Engineer: The target is a CUB domain from the Drosophila melanogaster cubilin homolog, with this sequence: CGSEITASKGLVNITEILKVLPRPNHDCVWTIKVRQGRRIKIDFPDFQLQNNMASGSSDCRNYLLLRNGNDEDSPFLGRGKYCEDVVHEVLNTSSNKAYIKFHFASPPRFLVSFRFE

The starting binder is a nanobody: QVQLVESGGGLVQPGGSLRLSCAASGFTFDDYAMNWVRQPPGKGLEWVSGIWDLGGILTYADSVEGRFTIIRDNDKKMVYLQMTSLKTEDTAVYYCAREKRPGVISSEGTWAVEGQGTQVTVSS

A model of the two together, with the target as the first chain:
């Protein structure tokens, strides 16, 4: 699950992607690579992960993981791991590469997308 | 042999709407991102919009974002471009184009035009 993205801007609607994919996979990975010397801006038009968090819980069954680079060994982008119900943050990479992983528990009942440019 | 057949173009007034269609055959449609590109009169190809192999990743040129919507139907092997709020600068021959490599979506000319295109003319 996932793809390589070399477009200069776009929207990844994770909710819609997961409606059409086979389901034993619990991780989807997207890598974005733009022209060298440029950076990537990421924000979240929809972000509601439905983690059923108890008061004070750190339970993060569904999460979006962002890295400043193109692989899972790259440094975190922003806070790295996002699993709250609302995210208003706008993130900028330090290079021309971004790594986005969505991890979910079954079944998916979330509304999540990210926009990049 | 890859075949892409565009249709749905025509003459419309500014502010009007059109829906373009692209019928695909000769390749595994579900494995490739698809794009719309256009050629304005006397100019080269300009990328318009792209859609991932299975949908859910949508890309748009700045000039059409908010006005154009790309859609695919993998069961029917079809790509559509729903155009609204059309402007005279949208006048062009519109082509659908397949990404050259499976599993990639790109705006930078990594797609191939195969069809005759469909003419869209926006004029009062």
């Amino acid at each position: 699950c996932g793809s390589e993205i070399t477009a200069s801007k776009g929207l990844v609607n994770i909710t819609e992607i997961l409606k059409v994919l086979p389901r034993p996979n619990h991780d989807c990975v997207w890598t974005i690579k733009v022209r060298q010397g440029r950076r990537i801006k990421i924000d979240f038009p929809d972000f509601q992960l439905q983690n059923n968090m108890a008061s004070g819980s750190s339970d993060c069954r569904n999460y979006l993981l962002l890295r400043n680079g193109n692989d899972e060994d790259s440094p975190f982008l922003g806070r790295g791991k996002y699993c709250e119900d609302v995210v208003h943050e706008v993130l900028n990479t330090s290079s021309n590469k971004a790594y986005i992983k969505f991890h979910f528990a079954s079944p998916p009942r979330f509304l999540v997308s990210f926009r990049f440019e | 042999q890859v075949q892409l057949v565009e249709s749905g173009g025509g003459l419309v007034q500014p502010g009007g709407s059109l829906r373009l269609s692209c019928a695909a055959s000769g390749f595994t449609f579900d494995d490739y991102a698809m794009n719309w590109v256009r050629q304005p009169p006397g100019k080269g190809l300009e990328w318009v919009s792209g859609i991932w192999d299975l949908g859910g990743i949508l890309t748009y040129a700045d000039s059409v974002e908010g006005r154009f919507t790309i859609i695919r139907d993998n069961d029917k092997k079809m790509v559509y471009l729903q155009m609204t709020s059309l402007k005279t600068e949208d006048t062009a021959v519109y082509y659908c184009a397949r990404e050259k490599r499976p599993g990639v979506i790109s705006s930078e000319g990594t797609w191939a035009v195969e069809g005759q295109g469909t003419q869209v003319t926006v004029s009062s």

How does it sit on the target?

Analyst: The predictions don't settle on any one placement for it. All structures and binding effects here come from computation, not measurement. Residues are numbered sequentially along each chain, not by an antibody scheme.

Engineer: The first round is G56V/V104T/I105L. Is predicted binding lost?

Analyst: Yes, it declines. Binder position 56, in the CDR2 loop, gains a branched side chain, while in CDR3, 104 becomes more polar and 105 changes shape. Neither design has a reliable placement, so contacts can't explain the decline. The start remains the parent sequence, the best design so far, on which the next edits are made.

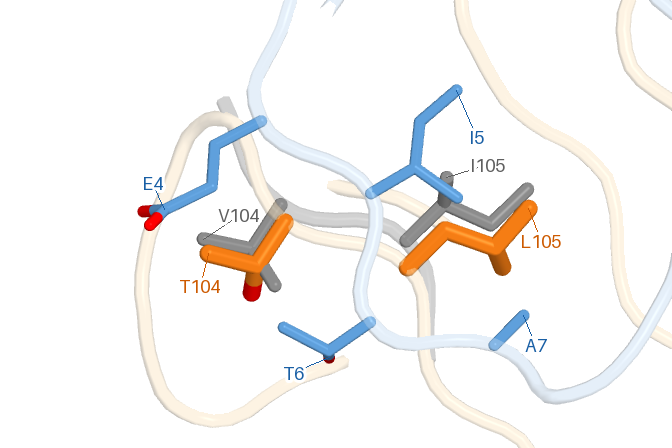
Binder edits V104T and I105L, with old side chains in gray, new ones in orange, and target Glu4, Ile5, Thr6 and Ala7 in blue. The close-ups each come from a single predicted structure, whose polar contacts are dashed; the description keeps to bonds found in a majority of the models.

Engineer: In the computational model, does W52T/G56A tighten or loosen the complex?

Analyst: It loosens it. CDR2 trades a bulky aromatic for a small polar residue and gains a methyl group at 56. There is still no dependable interface to interpret, and both edits are dropped.

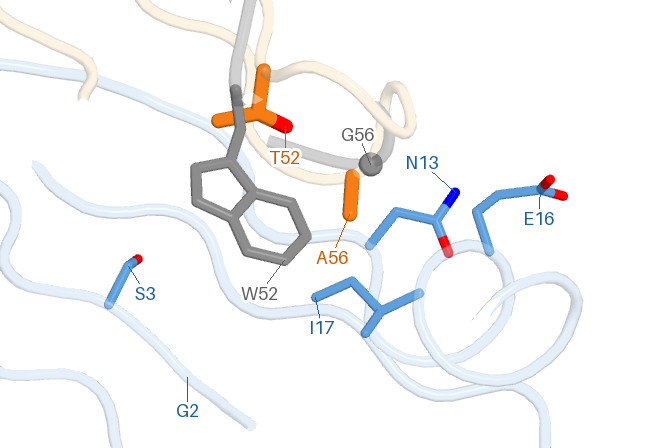
Binder edits W52T and G56A, with target Gly2, Ser3, Asn13, Glu16 and Ile17.

Engineer: What's the binding outcome of G56I alone?

Analyst: A predicted reduction. Isoleucine adds hydrophobic bulk and restricts a backbone that glycine leaves flexible, but the placement stays uncertain, so the cause is unclear. The parent sequence is unchanged.

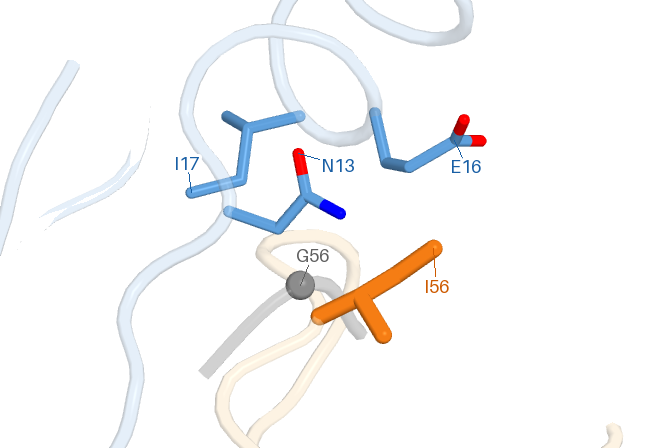
Binder edit G56I, with target Asn13, Glu16 and Ile17.

Engineer: Compare the W52A variant with the parent sequence: which binds more tightly?

Analyst: The variant, by a large predicted margin. The nanobody now takes a definite position, with CDR2 and CDR3 against the target's N-terminal region. Binder Ala52 makes no consistent target contact itself, so I infer that tryptophan's bulk obstructs this arrangement. The earlier threonine also removes bulk, but it is branched and comes with G56A, and either could account for the difference. W52A is carried forward.

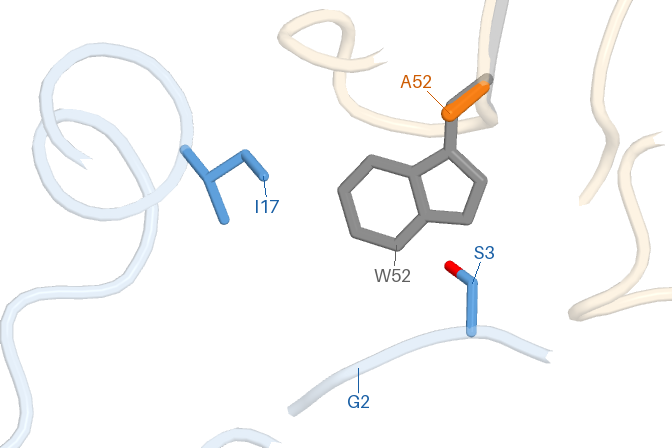
Binder edit W52A, with target Gly2, Ser3 and Ile17.

Engineer: Is binding lost with S107Y?

Analyst: Yes, predicted binding falls sharply. Binder Ser107 rests against Ala7 in a target loop, and with tyrosine the nanobody no longer has a clear placement. The ring is probably too large for that spot, so serine stays.

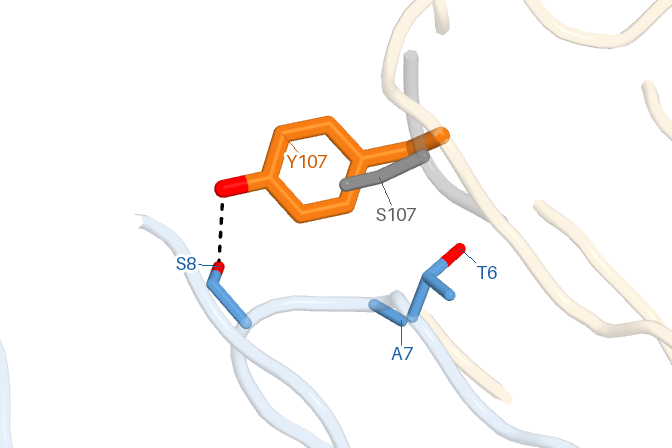
Binder edit S107Y, with target Thr6, Ala7 and Ser8.

Engineer: Does I57M/S106A tighten or loosen the modelled complex?

Analyst: It loosens it greatly. In the parent sequence, Ile57 lies against the target's hydrophobic strand residues Ile5 and Val12, and Ser106 hydrogen-bonds to target Thr6. Methionine is longer and more flexible, alanine has no hydroxyl, and the variant finds no settled position. Either edit could be responsible, and neither is kept.

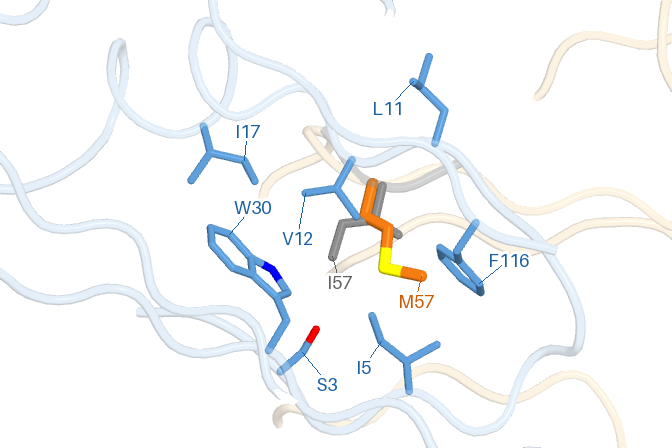
Binder edit I57M, with target residues including Ile5, Val12 and Trp30.

Engineer: What's the binding outcome of A52S/G56I?

Analyst: A predicted improvement. Binder Ser52 just grazes target Ser3. Ile56 keeps the backbone hydrogen bond that glycine makes with target Asn13, and adds packing against Val12, Asn13 and the helix residue Ile17. Covering that largely hydrophobic patch plausibly helps, though the two edits aren't separated. G56I is unfavorable in the starting design, so its effect seems to depend on what occupies 52. Both edits join the parent sequence.

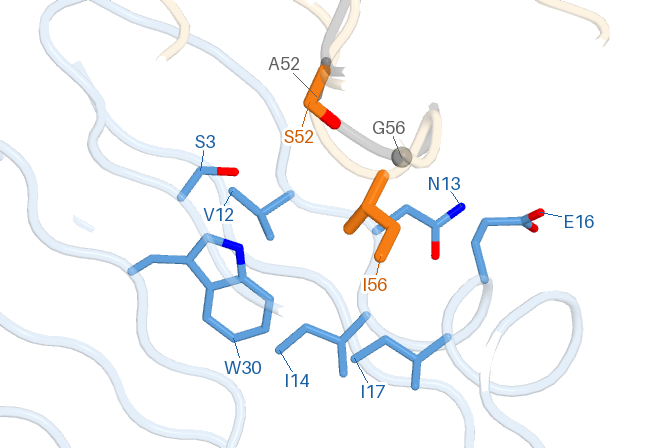
Binder edits A52S and G56I, with target residues including Ser3, Val12, Asn13 and Ile17.

Engineer: Which binds more tightly, the S106V/S107W variant or the parent sequence?

Analyst: The parent sequence, by far, in the predictions. Valine lacks the hydroxyl that suits binder Ser106 to hydrogen bonding with target Thr6, and tryptophan puts a large ring where Ser107 meets target Ala7. The variant can't be placed reliably. Along with the earlier edits here, that suggests this stretch needs small polar residues.

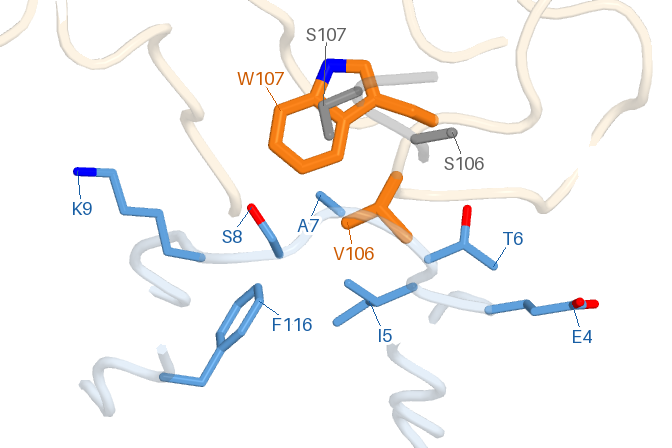
Binder edits S106V and S107W, laid onto the earlier design's pose, with target residues including Thr6, Ala7 and Ser8.

Engineer: Is binding lost with I56V?

Analyst: Yes, computed binding drops steeply. Valine is only one carbon smaller, yet the complex loses its defined arrangement. In this parent sequence, isoleucine's reach across target Val12, Asn13 and Ile17 may be what steadies the loop. Ile56 stays.

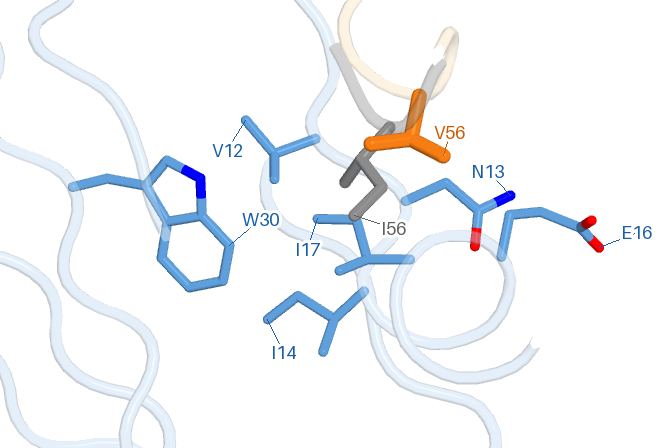
Binder edit I56V, with target residues including Val12, Asn13, Ile17 and Trp30.

Engineer: In the model, does I56L/V104Y tighten or loosen the complex?

Analyst: It loosens it considerably. Leucine moves the branch point of the side chain facing target Val12 and Ile17, while tyrosine replaces the compact binder Val104 against target Glu4. No trustworthy placement remains. A shape mismatch at either site could explain that, and both edits are discarded.

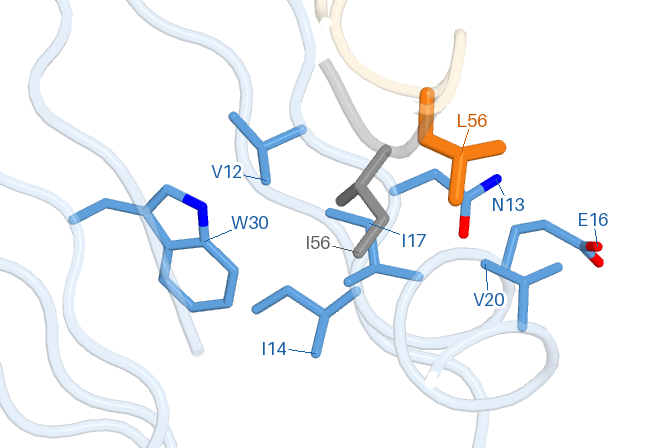
Binder edit I56L, with target residues including Val12, Asn13 and Ile17.

Engineer: What's the binding outcome of L54Y/T59E?

Analyst: A large predicted reduction. Binder Leu54 leans on Val20 in the target's helix, while Thr59 only skims target Ala7, Lys9 and Gly10. Glutamate might seem a good partner for that lysine, but the variant has no clear placement to show such a pairing. Tyrosine may also be too bulky beside Val20. The parent sequence stands.

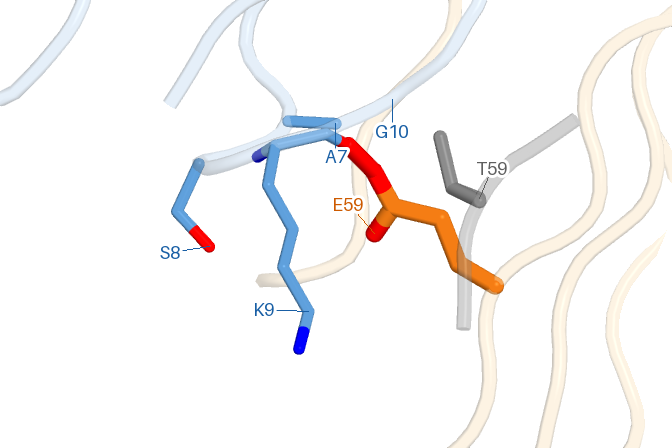
Binder edit T59E, with target Ala7, Ser8, Lys9 and Gly10.

Engineer: Compare D53L/L58S with the parent sequence: which is expected to bind more tightly?

Analyst: The parent sequence, by a wide margin. Its Asp53 brushes target Ser3, and its Leu58 makes a backbone hydrogen bond with target Leu11, whereas the variant's position is unresolved. Serine could make the same backbone bond, so the contacts don't readily explain the loss. Neither edit is retained.

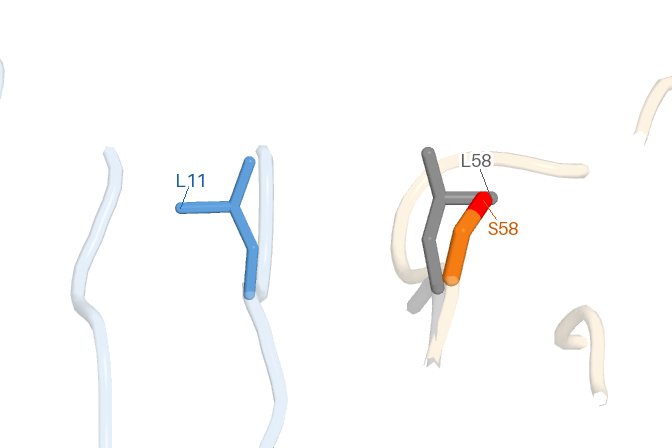
Binder edit L58S, laid onto the earlier design's pose, with target Leu11.

Engineer: Is binding lost with L54I/I56V/I57V?

Analyst: No, the model predicts a gain. Binder Ile54 keeps the contact with target Val20 and also reaches Cys1. Val56 holds the backbone bond to target Asn13, but now packs against Trp30 in place of Val12, Asn13 and Ile17. Val57 stays on target Ile5 and Val12 and gives up Trp30. Since I56V alone is strongly unfavorable, these neighbors appear to repack as a group. All three edits are carried forward.

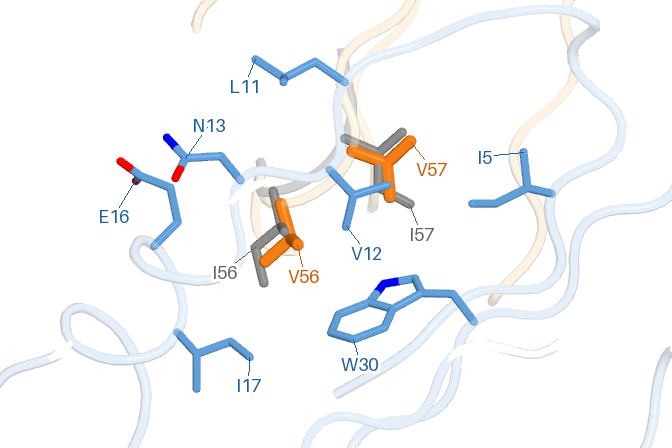
Binder edits I56V and I57V, with target residues including Ile5, Val12, Asn13 and Trp30.

Engineer: Does V57I tighten or loosen the computed complex?

Analyst: It loosens it markedly. Binder Ile57 touches target Ile5 and Val12 just as valine does, but Ile54 loses target Cys1 and Val56 loses target Trp30. The extra carbon seems to displace its neighbors. That also fits the round with I56V alone, which likewise pairs Val56 with Ile57. Val57 stays.

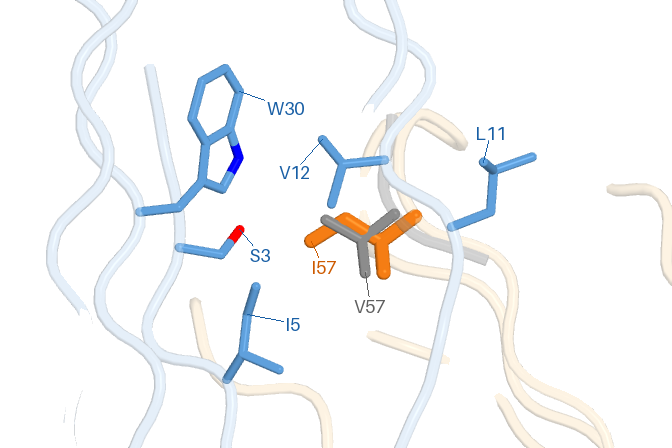
Binder edit V57I, with target residues including Ile5, Val12 and Trp30.

Engineer: What's the binding outcome of D53E/I54E/V57L?

Analyst: A severe reduction in predicted binding. The edits lengthen the acid near target Ser3, put a charge where binder Ile54 meets target Cys1 and Val20, and enlarge the side chain facing Ile5 and Val12. No definite placement survives. Burying a charge or crowding position 57 could each be costly, but this round can't separate them, and none of the edits is kept.

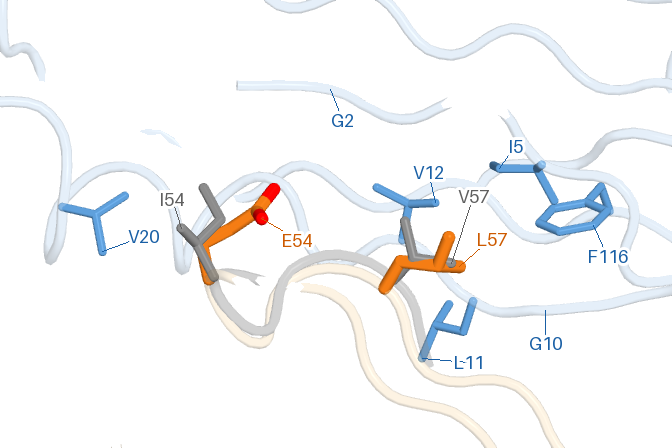
Binder edits I54E and V57L, with target residues including Ile5, Val12 and Val20.

Engineer: Which design ranks highest overall?

Analyst: The one carrying W52S/L54I/G56V/I57V relative to the start. It is predicted to bind far better than the starting design, with a confidently modelled interface. Its sequence is: QVQLVESGGGLVQPGGSLRLSCAASGFTFDDYAMNWVRQPPGKGLEWVSGISDIGVVLTYADSVEGRFTIIRDNDKKMVYLQMTSLKTEDTAVYYCAREKRPGVISSEGTWAVEGQGTQVTVSS

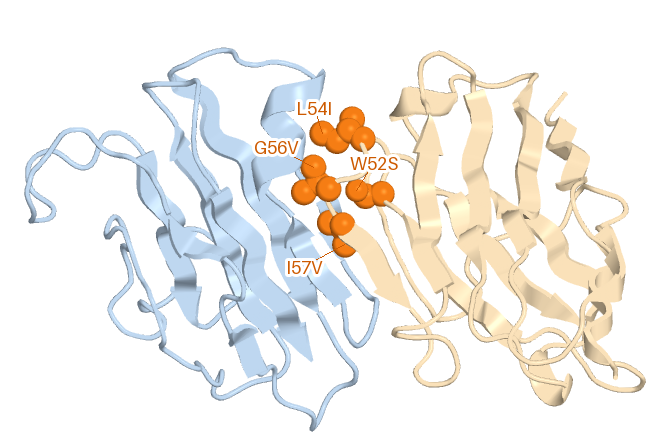
The whole final complex, with the target in pale blue, the binder in pale orange, and side chains that differ from the start as orange spheres.

Engineer: So what does this target want from a binder?

Analyst: The predictions favor backbone pairing supported by compact side chains. In CDR2, binder Val56 and Leu58 make backbone hydrogen bonds with target Asn13 and Leu11. In CDR3, Gly103 pairs with target Glu4, and Ile105 with Glu4 and Thr6, while Val104 and Ile105 pack against target Glu4 and Ile5, respectively. Salt bridges link binder Arg101 to target Glu4, and binder Asp62 and Glu65 to target Lys9, though no round tests them.

They also favor a small residue at binder position 52 and branched hydrophobic residues at 54, 56 and 57, sized as a set. Isoleucine, valine and valine rank best there, covering target Cys1, Val20, Trp30, Ile5 and Val12. Serine suits 106 and 107, beside target Thr6 and Ala7.

They argue against tryptophan at 52, an aromatic ring at 107, and Ile57 next to Val56. A charge at 54, or a ring at 54 or 104, also looks best avoided, although those edits appear only in combination with others.